# Editing a minibinder against an HxlR family regulator

The target is a transcriptional regulator of the HxlR family, a group of DNA-binding proteins. The site spans helices, strands and loops and is rich in arginine. Our 63-residue minibinder meets it mainly with three strands, a loop and a helix.

Target sequence: MDTTADLFADRDTANCSIARTLEVVGEKWTLLILREIWYGSSRFSDLHRMLGCPRNLLADRLRTLVEHGILATETYQEEGARSRSRYTITAKGNDLVPAVLGLLQWGDRYRADPAGPAVITRHHGCGGTLSVQVRCEHDHHVRAAAVEAVPGPGFRTRTDPAAAGEAAPRQAG

Starting binder: VKFEQIFNEDDPDKDKYLVGFKRDNGKFVYIFVDGSDFDKTLSDEEFAEKVYERYKDEIEEED

Every structure and outcome here, however plausible, is computed rather than measured. Edits always refer to the binder, and each mutant is compared with the parent, the best design so far.

## Q5E+E9D+F47L

First-strand Q5 has no lasting contact, nearby E9 grazes target F44, S45 and R84, and helical F47 rests against target R82. Is Q5E+E9D+F47L harmful or helpful to the complex?

Harmful, the prediction says. The mutant has no reliable placement on the target, and no single edit can be blamed.

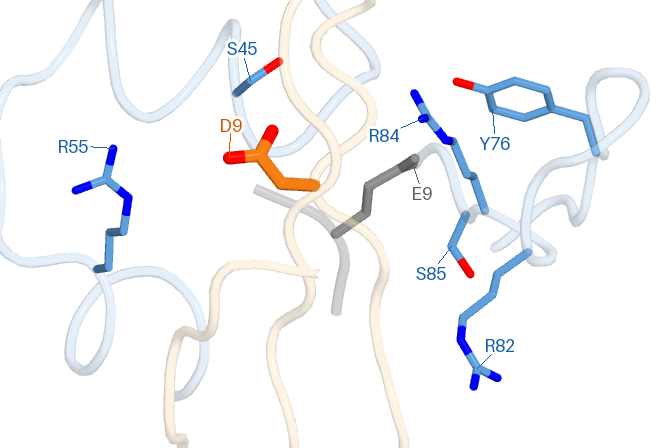
E9D near target S45, R82 and R84, with the old side chain gray, the new one orange and the target's residues blue. Throughout, dashed lines are the polar contacts of just the one model drawn; the discussion ignores those that don't recur across predictions.

## D11E

D11, on the first strand, brushes target S45. Does D11E improve recognition of the target?

No, predicted recognition is about the same. The longer acid only grazes target R49, probably too lightly to matter, and binder Y30 loses its hydrogen bond to target R63.

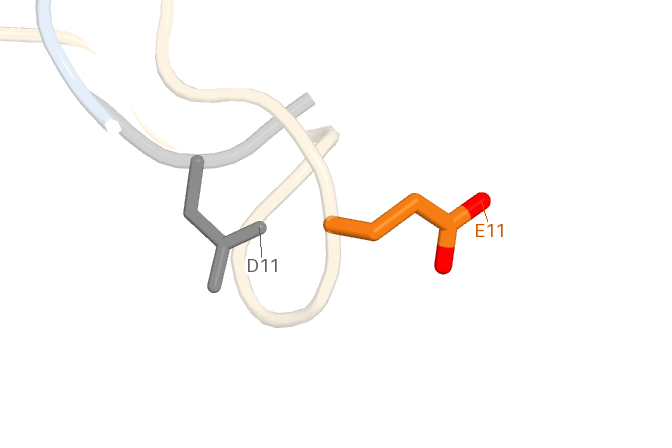
D11E, with the old binder laid onto the new pose and no target residue close enough to draw.

## G20T

G20 sits in the second strand with no persistent target contact. What does G20T do to affinity?

It leaves predicted affinity roughly alone. Threonine suits strands but makes no steady contact either. Elsewhere, gains such as binder F7 meeting target S85 seem to offset losses at target R55 and N56.

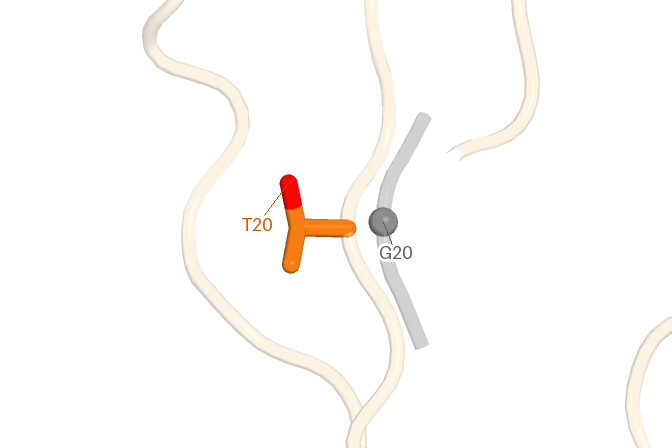
G20T, with no target residue close enough to draw.

## E9D+F28L+L42V

E9 skims target F44, S45 and R84, third-strand F28 leans on target R63, and the backbone of loop residue L42 hydrogen-bonds to target R82. Should we expect E9D+F28L+L42V to change binding?

Yes, for the worse, with no convincing modelled pose. Removing a flat ring from beside an arginine may hurt, but these edits cannot be separated.

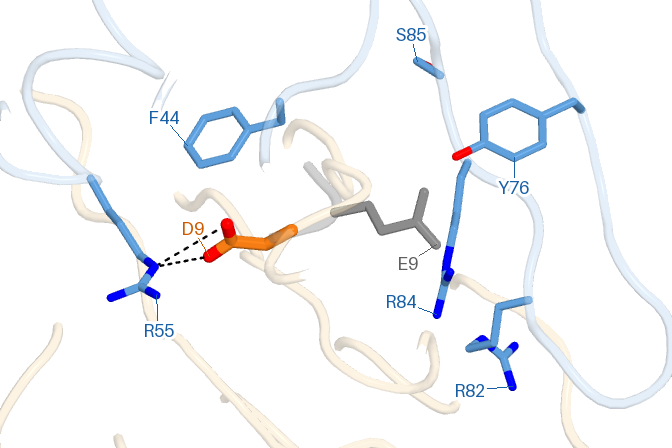
E9D near target F44, R55, R82 and R84.

## E9Q+D11N+L42Q

E9 and D11 both lightly touch target S45, while L42's backbone bonds to target R82. How does E9Q+D11N+L42Q affect the favorability of binding?

Predicted favorability goes down, and the pose becomes uncertain. Neutralizing two acids beside an arginine-rich surface is a plausible cause, though L42Q could contribute.

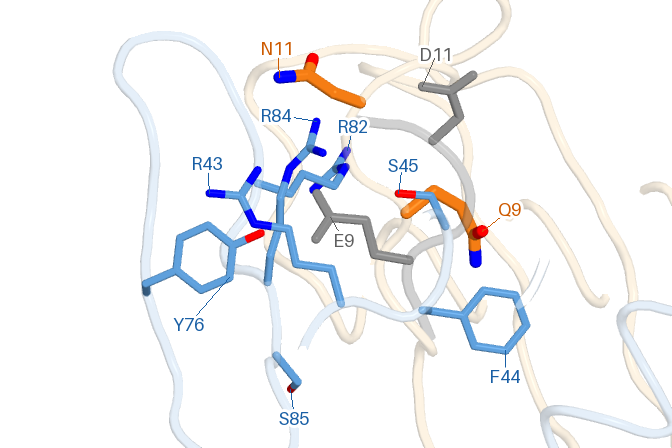
E9Q and D11N near target R43, F44, S45 and R84.

## P12Q+Y17D+F47D

Loop residue P12 has no regular contact, while second-strand Y17 and helical F47 both lie against target R82. Does P12Q+Y17D+F47D affect how the binder binds?

It seems to: predicted binding weakens greatly, leaving no dependable pose. Aspartates complement arginine's charge, but probably cannot replace the broad rings that cradle it and may also support the binder's fold.

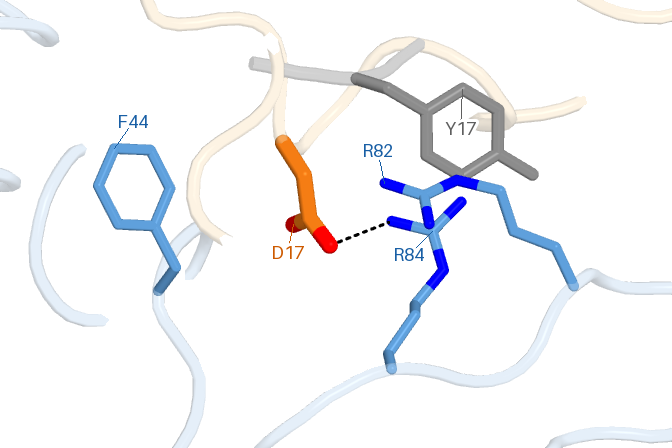
Y17D near target F44, R82 and R84.

## N8A+E9D+D11E

These first-strand residues make only glancing contacts: N8 with target F44, E9 with target F44, S45 and R84, and D11 with target S45. Is N8A+E9D+D11E harmful or helpful?

Helpful, by prediction, and this mutant becomes the parent. A8 nestles against target F44, D9 forms a salt bridge with target R84, and E11 still just brushes target S45. A small nonpolar group and a shorter acid may seat the strand better, though the credit belongs to the set.

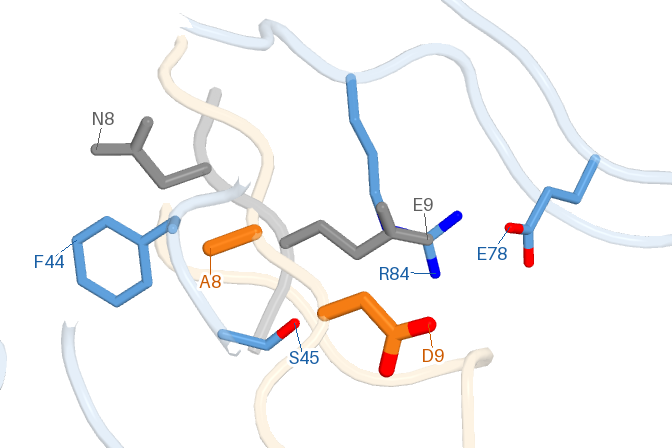
E9D and N8A near target F44, S45, E78 and R84, with the old binder laid onto the new pose.

## F47L

F47's ring lies against target R82. Does F47L alone improve recognition?

No, predicted recognition worsens. Leucine still contacts target R82, and binder E11 gains a salt bridge to target R49. But binder Y17 and D44 lose hydrogen bonds to target R82's backbone and S83, and binder L18 leaves target F44. In this parent, the ring may help position its neighbors.

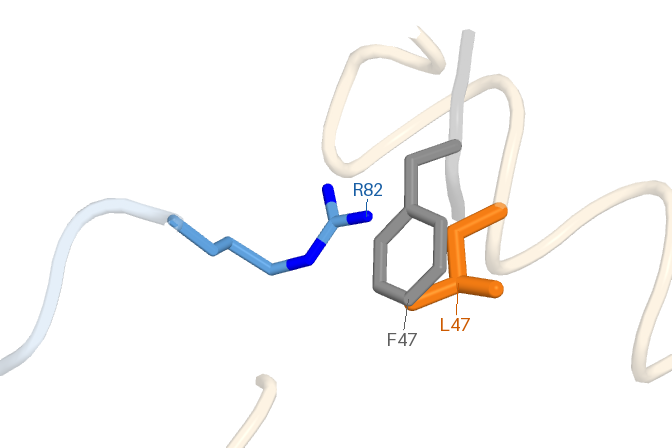
F47L beside target R82.

## Q5D

Q5 makes no sustained contact with the target. What does Q5D do to affinity?

Very little, according to the prediction, so the parent stays. D5 just grazes target R63. Binder D10 gains a salt bridge to target R84 but also nears the like-charged target E78, so the changes may cancel.

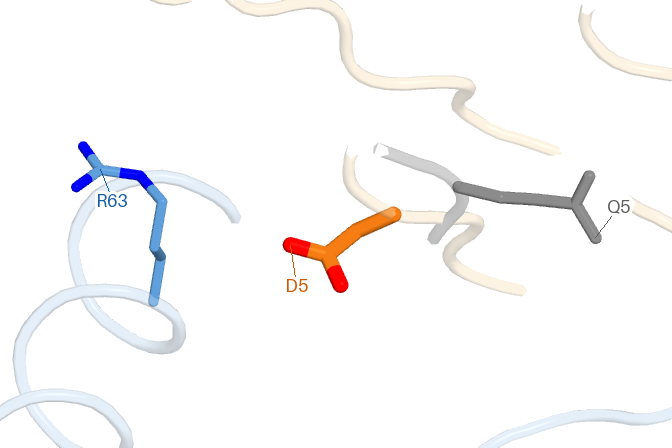
Q5D near target R63.

## F47L+E49Q+E61S

F47 contacts target R82, while the binder's helical E49 and loop residue E61 have no steady contacts. Should we expect F47L+E49Q+E61S to leave binding intact?

No, predicted binding changes for the worse. L47 keeps its contact, and Q49 and S61 add none. Binder Y17 and D44 lose the same hydrogen bonds as with F47L alone, suggesting that the other edits do not compensate.

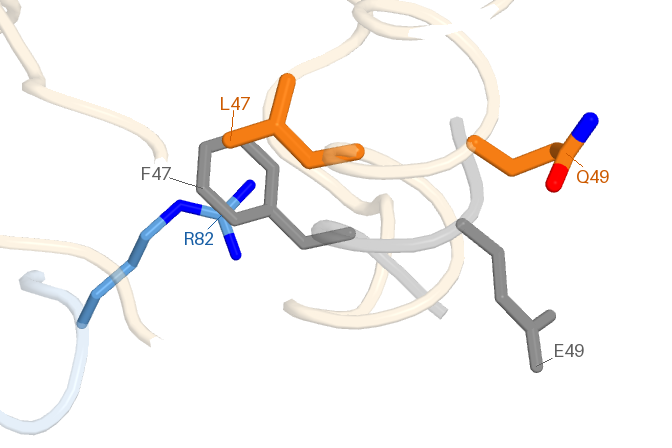
F47L and E49Q, with target R82.

## P12D+G20T+F47L

Neither P12 nor G20 holds a target contact, and F47 sits against target R82. How does P12D+G20T+F47L affect the favorability of binding?

Predicted favorability goes up, making this the new parent. D12 and T20 have no steady contacts, and L47 now only skims target R82. The Y17 and D44 hydrogen bonds vanish again, but the pose shifts, bringing binder F7 against target T73, S85 and R86. The edits may act indirectly through the binder's shape, and the cost of F47L evidently depends on context.

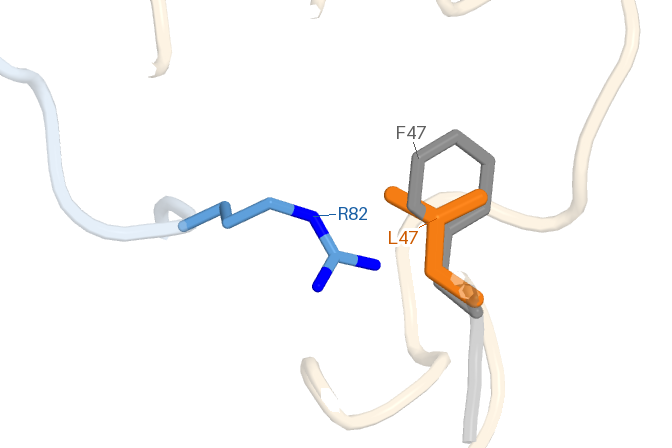
F47L next to target R82.

## F7W

First-strand F7 now nestles among target F44, T73, S85, R86 and Y87. Does F7W affect binding?

It seems to: predicted binding weakens sharply. Tryptophan adds a hydrogen bond to target S85 but loses target F44 and R86. Binder A8 trades a backbone bond to target S85 for one to S83, and binder L18 leaves target F44. The larger ring probably displaces the strand.

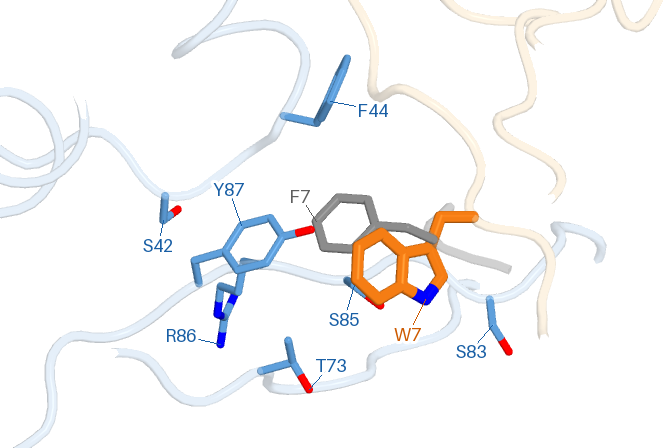
F7W among target F44, T73, S85, R86 and Y87.

## Q5D on the current parent

Q5 now lightly touches target T73. Is Q5D harmful or helpful here?

The prediction is strongly harmful. D5 forms a salt bridge with target R63, while binder F7 leaves target T73, S85 and R86 for A59. The new charge pair may pull the strand from its shifted seat, which could explain why the earlier parent tolerated this edit.

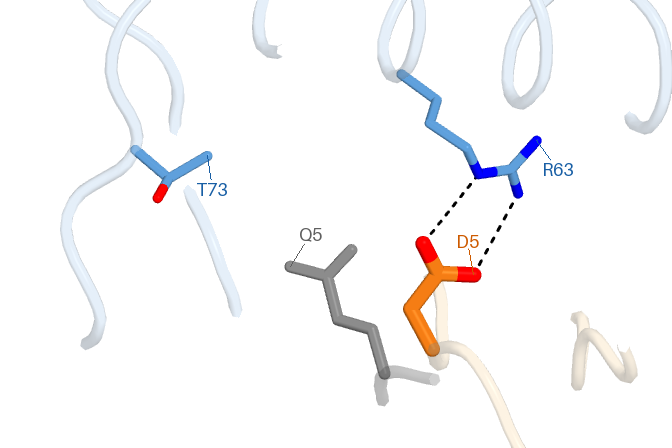
Q5D with target R63 and T73.

## A8L+D9A+Y30W

A8 touches target R84 and pairs backbones with target S85, and D9 hydrogen-bonds to target S45. Third-strand Y30 lies over target A59 and D60, hydrogen-bonding to the latter. Does A8L+D9A+Y30W improve recognition?

No, predicted recognition is far worse, and no trustworthy pose emerges. Added bulk and the loss of hydrogen-bonding groups could each contribute.

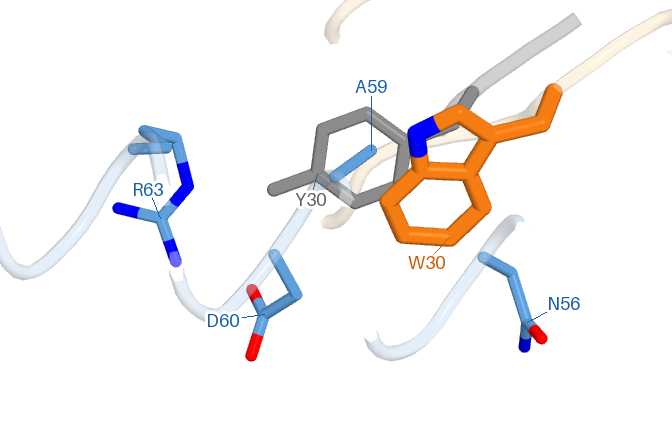
Y30W near target N56, A59, D60 and R63.

## D44A

The binder's helical D44 forms a salt bridge with target R82. What does D44A do to affinity?

It reduces predicted affinity. Alanine holds no contact, and binder F7 also slips off target F44. The charge pair probably helps anchor the helix.

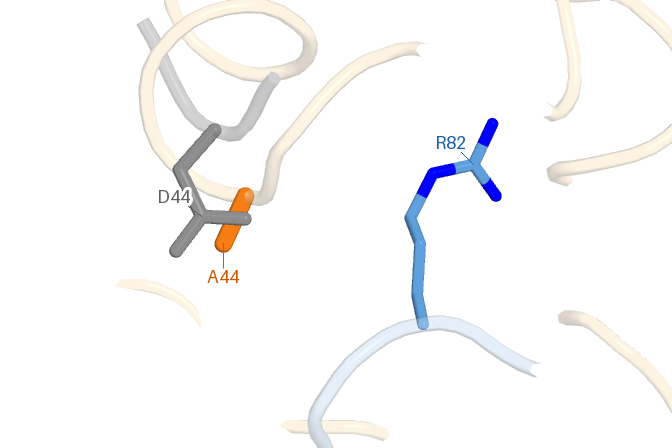
D44A beside target R82.

## K16F

Second-strand K16 has no lasting target contact. Should we expect K16F to change binding?

Yes, the predicted change is for the better, and the edit is kept. F16 settles against target F44 and S45. Binder F7 exchanges target T73, R86 and Y87 for R84, and binder A8 pairs backbones with target S83. The ring probably helps by covering hydrophobic surface while removing a positive charge near the target's arginines.

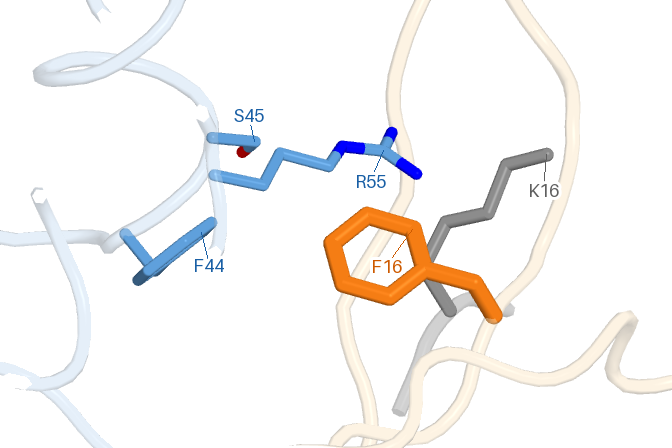
K16F with target F44, S45 and R55.

## What this target wants

The best design carries N8A+E9D+D11E+P12D+K16F+G20T+F47L. It is predicted to bind far better than the start, with a confidently modelled interface.

Final binder: VKFEQIFADDEDDKDFYLVTFKRDNGKFVYIFVDGSDFDKTLSDEELAEKVYERYKDEIEEED

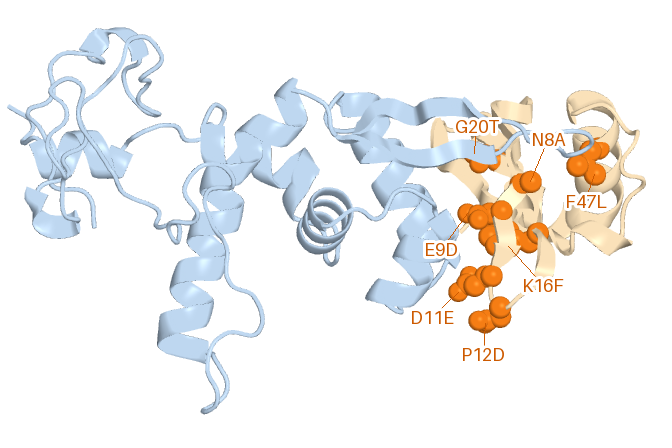
The final complex, with the target pale blue, the binder pale orange and side chains that differ from the start as orange spheres.

The predictions favor hydrophobic cover for target F44, supplied by binder F7, F16, L18 and F32. Phenylalanine beats lysine at position 16 and tryptophan at position 7. Beside these, small A8 pairs its backbone with the target's.

They also favor well-placed acids. Binder D9 and D10 pair with target R43 and R84, binder E11 with target R55, and binder D44 with target R82, a bridge that is costly to remove. Binder I6, Y17 and L47 add nonpolar contact around that same arginine. On the third strand, aromatic F28 meets target R63 and Y30 hydrogen-bonds to target D60 and R63, though neither was edited alone.

The predictions argue against extra bulk at binder position 7, an aspartate at 5 once the pose has shifted, and combinations that neutralize the first strand's acids or put acids at 17 and 47. Leucine at 47 is favored only alongside P12D and G20T. Even on this arginine-rich surface, a new salt bridge appears to pay only if the surrounding fit survives.